Biochemist: The target is a permuted papain-like amidase of the YaeF/Yiix C92 family from Pseudomonadota, possibly a single domain of it.

Its sequence is: MDRLVNELIVIDKFSLQPGDVLLSYAAQMMDEPGCETGYCHAAIYLGSGEILESDAQGVKKSSVEDILLAYDHIAVMRSEDIWSSARIEALRDFASRHIGKKFNIRALPRIELLRQLSVENPHQEIIDYFAGRATPVEADRETYFCSELVTSAFIDAGIISESAALLFKPETLMPIDIAQDKVFGFFFGYIPKRSNYVIPSDDWFRSNI

The starting minibinder, 78 residues long, is: MIKLSEKDDKELRKLLKERGLADSPDLYHEGVAMMTAITSTKKDPEEQKKVVDGMYKKIKNPNLKKIIPDMVKFVNNN

Structure prediction before any mutation:
């Protein structure tokens, strides 16, 4: 019996489908808080070569090529049979509403503290929601961090239900949190920067499927 | 992000599986939110009652609603 270890699932950009989540890796990002795996960016594919993302330039449409100028490879997450035509339309409407909004720069310097506070005091919001004292967390925001935008798109499309959204503090999520949660789908494949690029043998998706 | 204790997580997954709901990541997360609220109000029966009553109003999936009594029983007995 041949033991198949580290078979690379490499895809091209033409394999992308609307709703695919693109997690971007760069080795130089491993020193950034929350990016120890090298994954420091998250975006969502809209179809027709267009990607919705938020970075220092704000909420914008970009391409796989644009992302790979700054990153070494993309890990693609896919939710099979979740992205109905109505949900894809909702995703594209979400994108149209948010183009030009600013990046949530305020969260970056305090990301670790915000994640820590989220763990320490998360339950009261949930209690208040079910007890009828609070409304759901709104999907539409004035600023977006990269993972925050992707998570908000899933909430807006109804893939993350109102009750489930209480668990997601979008402003505290990092790309690795998205990688670990099946609501965003399962690993589908890598898009490398170029044909001779080698996916690191210790890449998170090779070690933690 | 909120996670359940190992004991609570095991019970939630069992309850979801018994009702054919185990394949939905969203329903699992709804279940985590429900179990968290029930557990967090264990010491305050009046508040727990408000939370449980609200769950019947806010949870949309009818099969998920059916596990609420089992969740309450599990939390209050453990």
């Amino acid at each position: 019996m041949d033991r198949l270890v580290n078979e690379l699932i490499v895809i091209d950009k033409f394999s992308l489908q609307p709703g695919d989540v693109l997690l971007s890796y760069a080795a130089q990002m491993m020193d950034e808080p929350g990016c120890e795996t090298g994954y420091c960016h998250a975006a969502i594919y809209l179809g027709s070569g267009e990607i919705l993302e938020s970075d220092a330039q704000g909420v914008k449409k970009s391409s796989v090529e644009d992302i790979l100028l700054a990153y070494d490879h993309i890990a693609v997450m896919r939710s099979e049979d979740i992205w109905s035509s109505a949900r894809i339309e909702a995703l594209r409407d979400f994108a149209s509403r948010h183009i030009g909004k600013k990046f949530n720069i305020r969260a970056l310097p305090r990301i670790e503290l915000l994640r820590q506070l989220s763990v320490e005091n998360p339950h009261q919001e949930i209690i208040d929601y079910f007890a009828g004292r609070a409304t759901p967390v709104e999907a539409d925001r004035e600023t977006y961090f990269c993972s925050e935008l992707v998570t908000s798109a899933f909430i807006d499309a109804g893939i993350i239900s109102e009750s489930a959204a209480l668990l997601f503090k979008p402003e505290t999520l990092m790309p690795i949190d998205i990688a670990q949660d099946k609501v965003f789908g399962f690993f589908f494949g890598y898009i490398p920067k170029r044909s001779n690029y080698v996916i690191p043998s210790d890449d998170w998706f090779r070690s933690n499927i | 992000m909120i996670k359940l204790s190992e004991k609570d997580d095991k019970e939630l997954r069992k309850l979801l599986k018994e009702r054919g709901l185990a394949d939905s990541p969203d329903l699992y997360h709804e279940g985590v939110a429900m179990m968290t609220a029930i557990t967090s109000t264990k010491k305050d029966p009046e508040e727990q009652k408000k939370v449980v009553d609200g769950m019947y109003k806010k949870i949309k999936n009818p099969n998920l609603k059916k596990i609420i009594p089992d969740m309450v029983k599990f939390v209050n007995n453990n």

How does it sit on the target?

Structural biologist: All the structures and binding effects here are computed, and none has been tested experimentally. The binder's second helix spans two target patches. At one end, binder D26, H29 and E30 hydrogen-bond to target S161, D181 and S163, respectively. Further along, helices 2 and 3 cover the target's hydrophobic I126, I127 and F130, with the binder's N-terminal loop alongside. Every residue I number above 78 belongs to the target, and the rest to the binder.

Biochemist: What is the expected outcome of the first trial, E30W/A37G/M55K?

Structural biologist: Binding is likely impaired, so the starting design remains the current lead. W30 loses the hydrogen bond to target S163, and G37 loses contact with F130. K55 meets Y129 and the F130 backbone, but binder K58 and I59 leave F130. Uncovering that ring may be costly, though no substitution can be blamed individually.

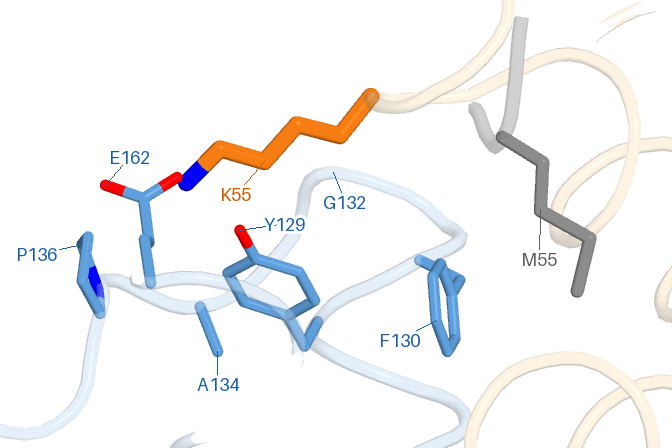
M55K near target Y129 and F130, with the old binder laid onto the new pose, the old side chain gray, the new one orange and target residues blue. The close-ups each come from a single predicted structure, whose polar contacts are dashed; the text counts only contacts that most of the models share.

Biochemist: Suppose E30Y/M34D/K50M were present. Would this be a poorer binder?

Structural biologist: Yes, it is predicted to be poorer. Y30 rests on target S161 without bonding to S163, and binder D26 loses a hydrogen bond to S161. D34 only grazes F130, as methionine does, while M50 meets A131 and removes a positive charge near R133. The disturbed polar patch may outweigh that relief.

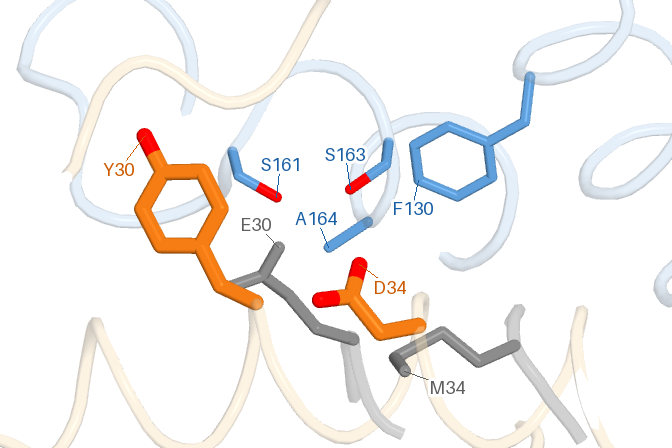
E30Y and M34D with target F130, S161, S163 and A164.

Biochemist: After A37I/K50P, does the binder attach better?

Structural biologist: No, it is expected to attach less well. I37 reaches target H123, I126 and I127 in place of F130, while binder I2 and T36 lose I126. The larger side chain may crowd its neighbors, although proline at 50 could also disturb helix 3.

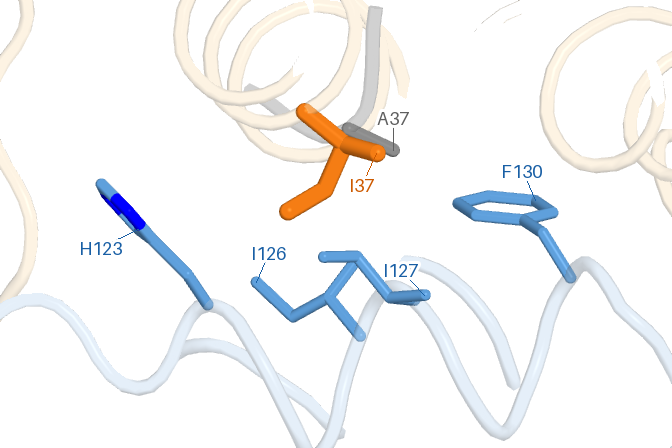
A37I with target H123, I126, I127 and F130.

Biochemist: Can I order E47P without losing binding?

Structural biologist: Yes, predicted binding improves, and this becomes the current lead. E47 touches target I127 and forms a salt bridge with R133, whereas P47 has no lasting target contact. Binder K50 gains A131, and A33 loses L167. These contacts do not readily explain the gain.

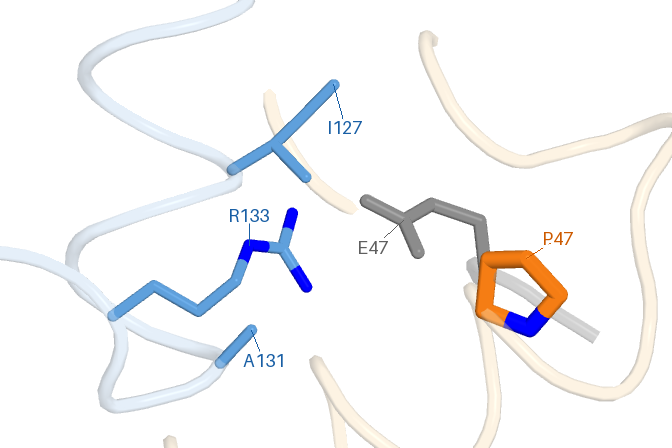
E47P with target I127, A131 and R133.

Biochemist: Does binding survive K50R intact?

Structural biologist: Yes, it is computed to be about the same, and the current lead keeps lysine. Either residue puts a positive charge near target R133. Arginine loses the contact with A131, and binder S40 its hydrogen bond to H123, at no evident cost.

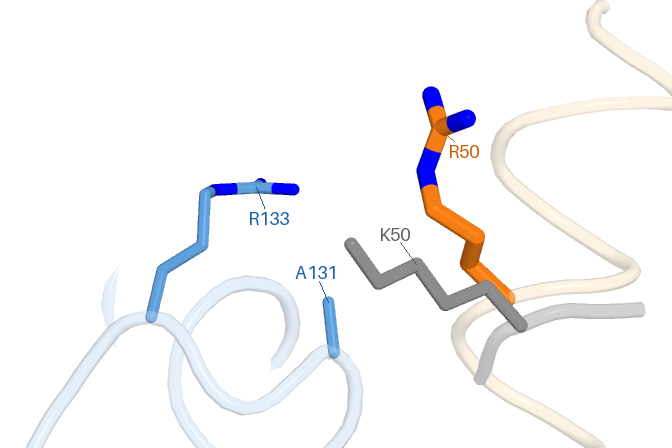
K50R with target A131 and R133.

Biochemist: How should E30Q/K58M compare with the current lead?

Structural biologist: Binding is likely improved, and both substitutions carry forward. Q30 hydrogen-bonds to target S161, where glutamate bonds to S163. M58 lies against Y129 and F130, as lysine does. Each removes a charge, which could suit a position beside acidic binder D26 or against aromatic rings, but this trial cannot apportion the credit.

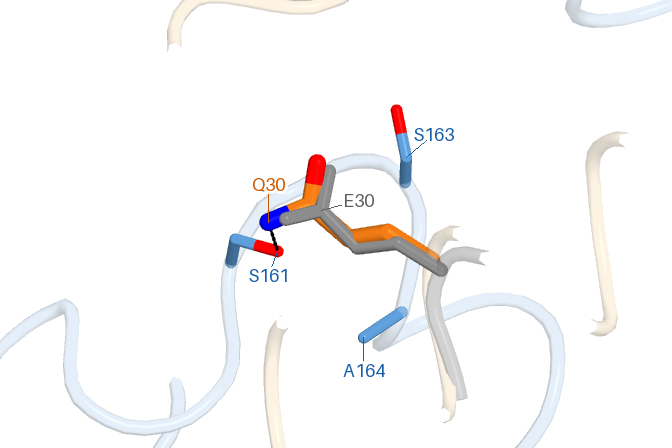
E30Q with target S161, S163 and A164.

Biochemist: With D26N/Q30K, would it become a poorer binder?

Structural biologist: Yes, a far poorer one by prediction. N26 retains the hydrogen bonds to target S161, but K30 loses glutamine's bond to that serine, and binder I59 leaves F130. The pair also removes a negative charge and adds a positive one, which this patch may tolerate badly.

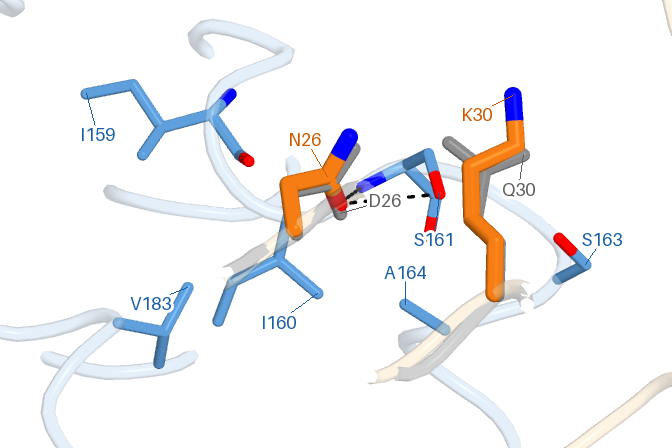
D26N and Q30K with target I160, S161, S163 and A164.

Biochemist: Does P25I/V51F make it attach better?

Structural biologist: No, modeled attachment is much weaker. I25 keeps target K182 and V183 and adds F186, while F51 keeps I127 but exchanges F130 for A131. Binder H29 and Q30 lose some of their packing in the polar patch, so the extra bulk may prevent the helix from seating closely.

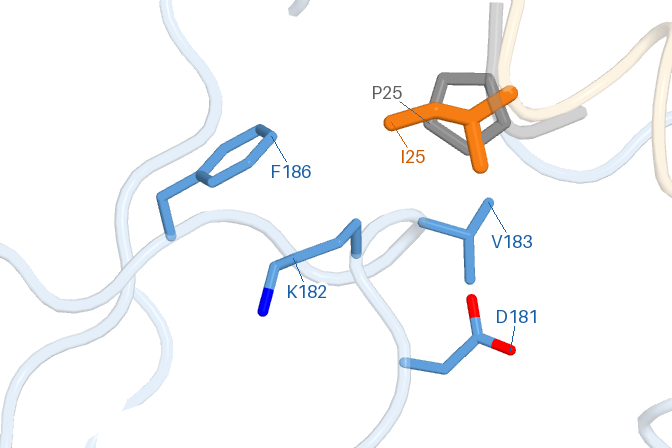
P25I with target D181, K182, V183 and F186.

Biochemist: Could I order M34R/T36I and keep binding?

Structural biologist: Yes, binding is expected to hold steady, though the current lead stays unchanged. R34 makes fuller contact with target F130 and hydrogen-bonds to S163, while I36 covers H123 and I126 as threonine does. Packing lost at binder I2, H29 and Q30 may cancel the gains.

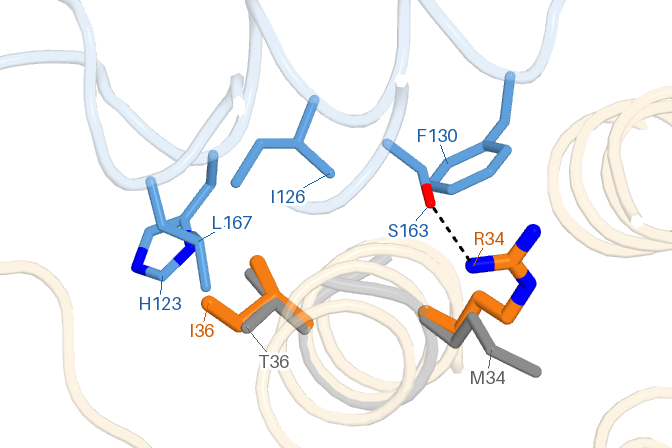
T36I and M34R with target H123, I126, F130 and S163.

Biochemist: Is binding preserved with M34E/T36S/V51S?

Structural biologist: No, it is predicted to weaken. E34 remains at the fringe of target F130. The small serines scarcely reach the surfaces their predecessors cover: H123 and I126 for position 36, I127 and F130 for position 51. Lost hydrophobic packing is a plausible cause.

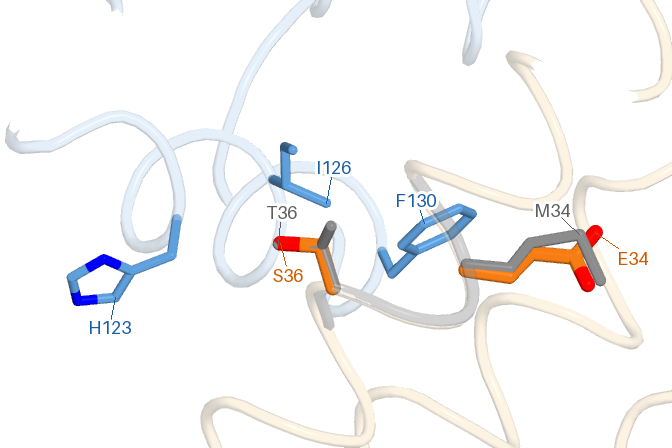
T36S and M34E with target H123, I126 and F130.

Biochemist: What do you expect from M55H?

Structural biologist: Binding is likely impaired relative to the current lead. Both side chains lie against target F130, so the contacts alone give no reason. Flexible, nonpolar methionine may fit the ring better than a rigid, polar imidazole.

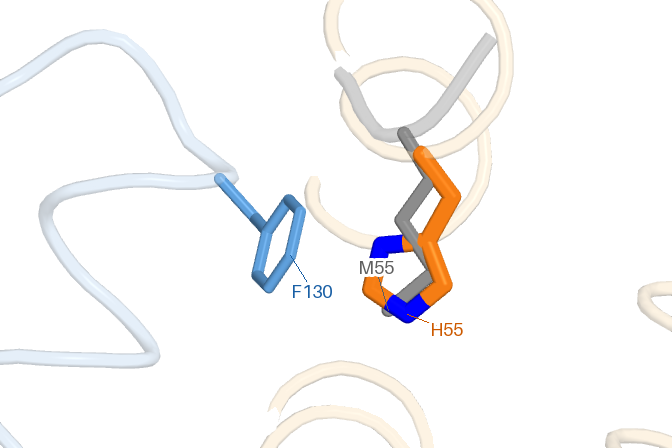
M55H with target F130.

Biochemist: Suppose it carried D26E. Would it bind more poorly?

Structural biologist: Yes, according to the prediction. E26 keeps the charge and the hydrogen bonds to target S161, but its packing moves to A164 and V183, and binder Q30 sits less snugly against S161. Side-chain length appears to matter here, even when the chemistry is conserved.

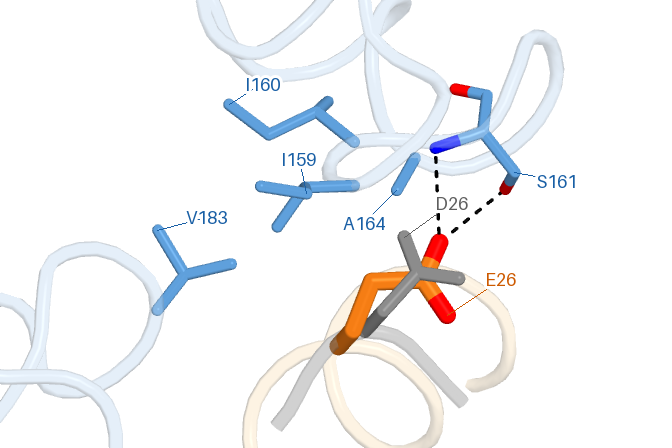
D26E with target S161, A164 and V183.

Biochemist: After A37V/M58L, is attachment better?

Structural biologist: No, it is computed to be weaker. V37 adds target I126 and I127 to its F130 contact, but binder A33 loses F130 and T36 loses I126. L58 keeps methionine's aromatic partners. The resemblance to the A37I trial suggests crowding at 37, although leucine may contribute.

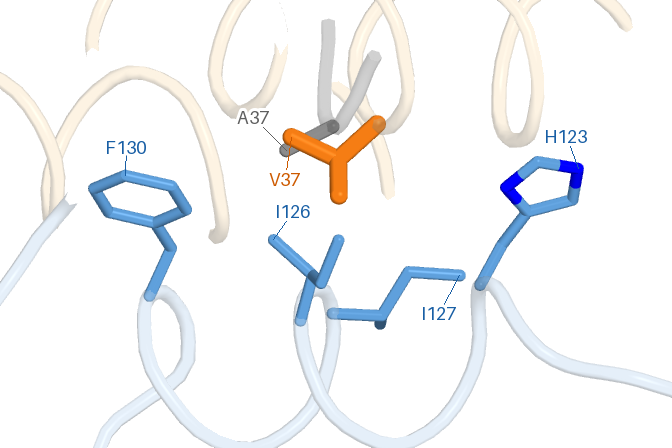
A37V with target H123, I126, I127 and F130.

Biochemist: Can I order I2V/D26W without sacrificing binding?

Structural biologist: No, predicted binding drops sharply. W26 reaches target I82, I159 and V183, bonding to the V183 backbone, but both it and binder Q30 lose their hydrogen bonds to S161. The shorter V2 also loses I126. The new contacts apparently cannot replace the old ones.

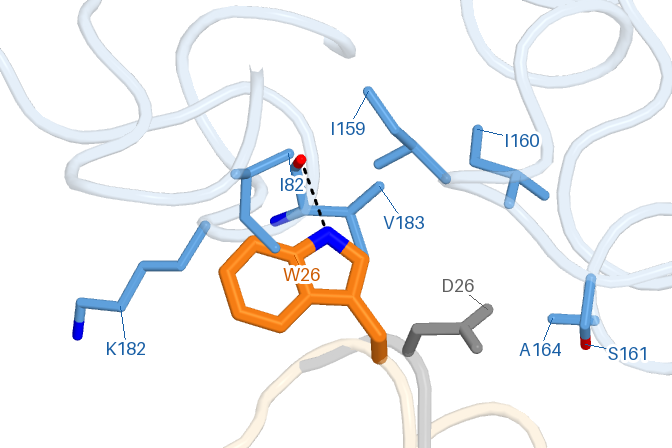
D26W with target I82, I159, S161 and V183.

Biochemist: Does binding come through M58W intact?

Structural biologist: No, it weakens in the model. Methionine spans target Y129 and F130, whereas tryptophan touches only Y129. A larger ring seems a poor exchange for reaching F130.

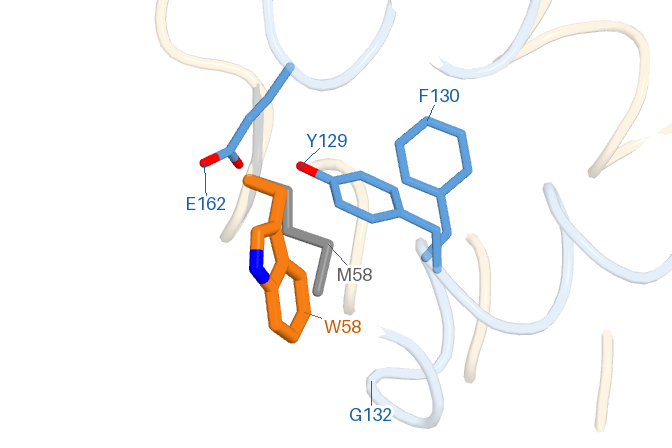
M58W with target Y129, F130, G132 and E162.

Biochemist: What is the expected outcome of I2Y/K50R/I59L?

Structural biologist: Binding is likely improved, and all three enter the current lead. Y2 keeps target P122, trades I126 and L167 for V119 and H123, and hydrogen-bonds to H123. Binder S40 also gains packing against H123. R50 has the same neighbors as lysine, while L59 largely withdraws from F130. Tyrosine is a tempting explanation, since K50R alone changes little in the earlier trial, but its effect is not isolated.

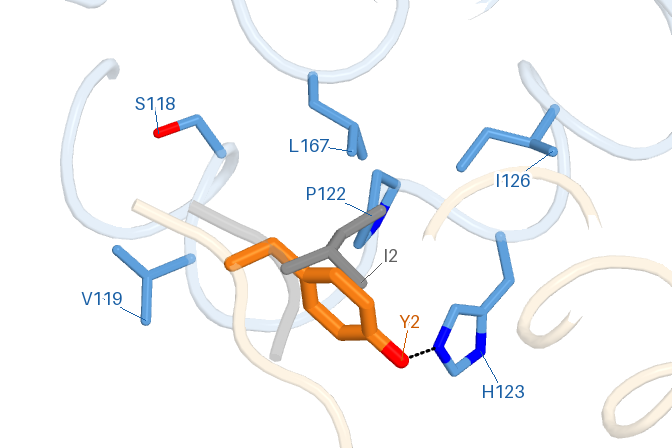
I2Y with target V119, P122, H123, I126 and L167.

Biochemist: Would D26S make it a poorer binder?

Structural biologist: Yes, it is expected to. S26 bonds to the backbone of target I159 instead of holding S161, and binder H29 and Q30 both lose A164. Serine probably cannot reproduce the way aspartate engages the backbone and side chain of S161 together.

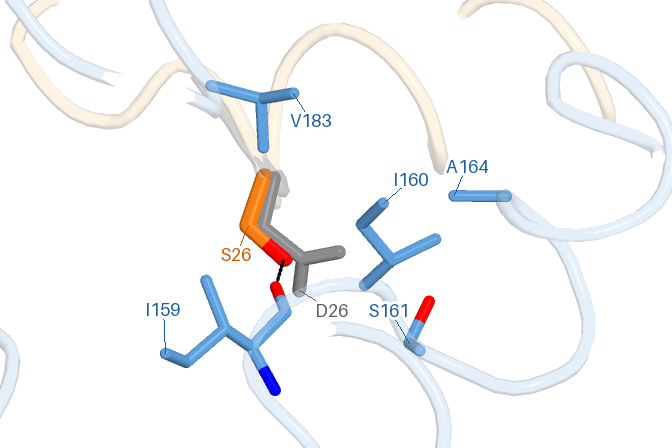
D26S with target I159, I160, S161 and A164.

Biochemist: With Y2I/H29K/A33V, does it attach better?

Structural biologist: No, predicted attachment is far weaker. The binder shifts position, and none of the new residues keeps a stable hold on the target. The hydrogen bonds from Y2 to target H123 and from H29 to D181 disappear, along with A33's contact with F130. Earlier leads accommodate isoleucine at 2, so I suspect the loss of histidine's fit or the added bulk at 33.

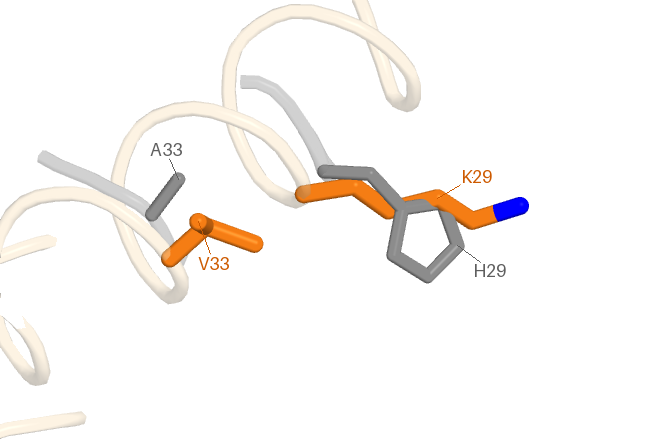
H29K and A33V, with the old binder laid onto the new pose and no target residue close enough to be drawn.

Biochemist: Which design is best overall?

Structural biologist: The one carrying I2Y/E30Q/E47P/K50R/K58M/I59L. It is predicted to bind far better than the starting design, with a confidently modeled interface.

Its sequence is: MYKLSEKDDKELRKLLKERGLADSPDLYHQGVAMMTAITSTKKDPEPQKRVVDGMYKMLKNPNLKKIIPDMVKFVNNN

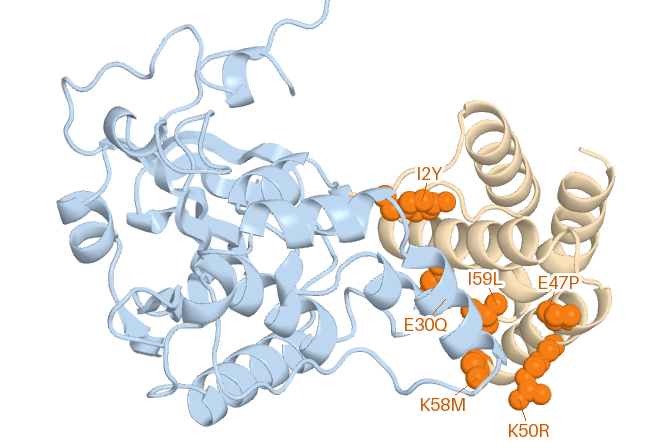
The whole final complex, with the target pale blue, the binder pale orange and side chains that differ from the start as orange spheres.

Biochemist: What does this target want from a binder?

Structural biologist: The predictions favor a precise polar fit beside a well-covered hydrophobic patch. Binder D26 holds target S161, and even glutamate or serine does worse there. The best design supports it with neutral Q30, also bonded to S161, and with H29, which bonds to D181 and lies against A164, L167 and F168.

Around target I126, I127, Y129 and F130, they favor small alanines at binder 33 and 37, moderate bulk at 36 and 51, and flexible methionines at 55 and 58. Binder Y2 and S40 supply hydrogen bonds to target H123. Proline is preferred over glutamate at 47, for reasons the contacts leave unclear.

They argue against crowding helix 2, making positions 26 and 30 more positive, shrinking 36 and 51 to serine, or putting a polar residue at 55 or tryptophan at 58. The preferences at 26, 47, 55 and 58 have support from single substitutions, while the others rest on combined changes or modeled contacts and are less certain.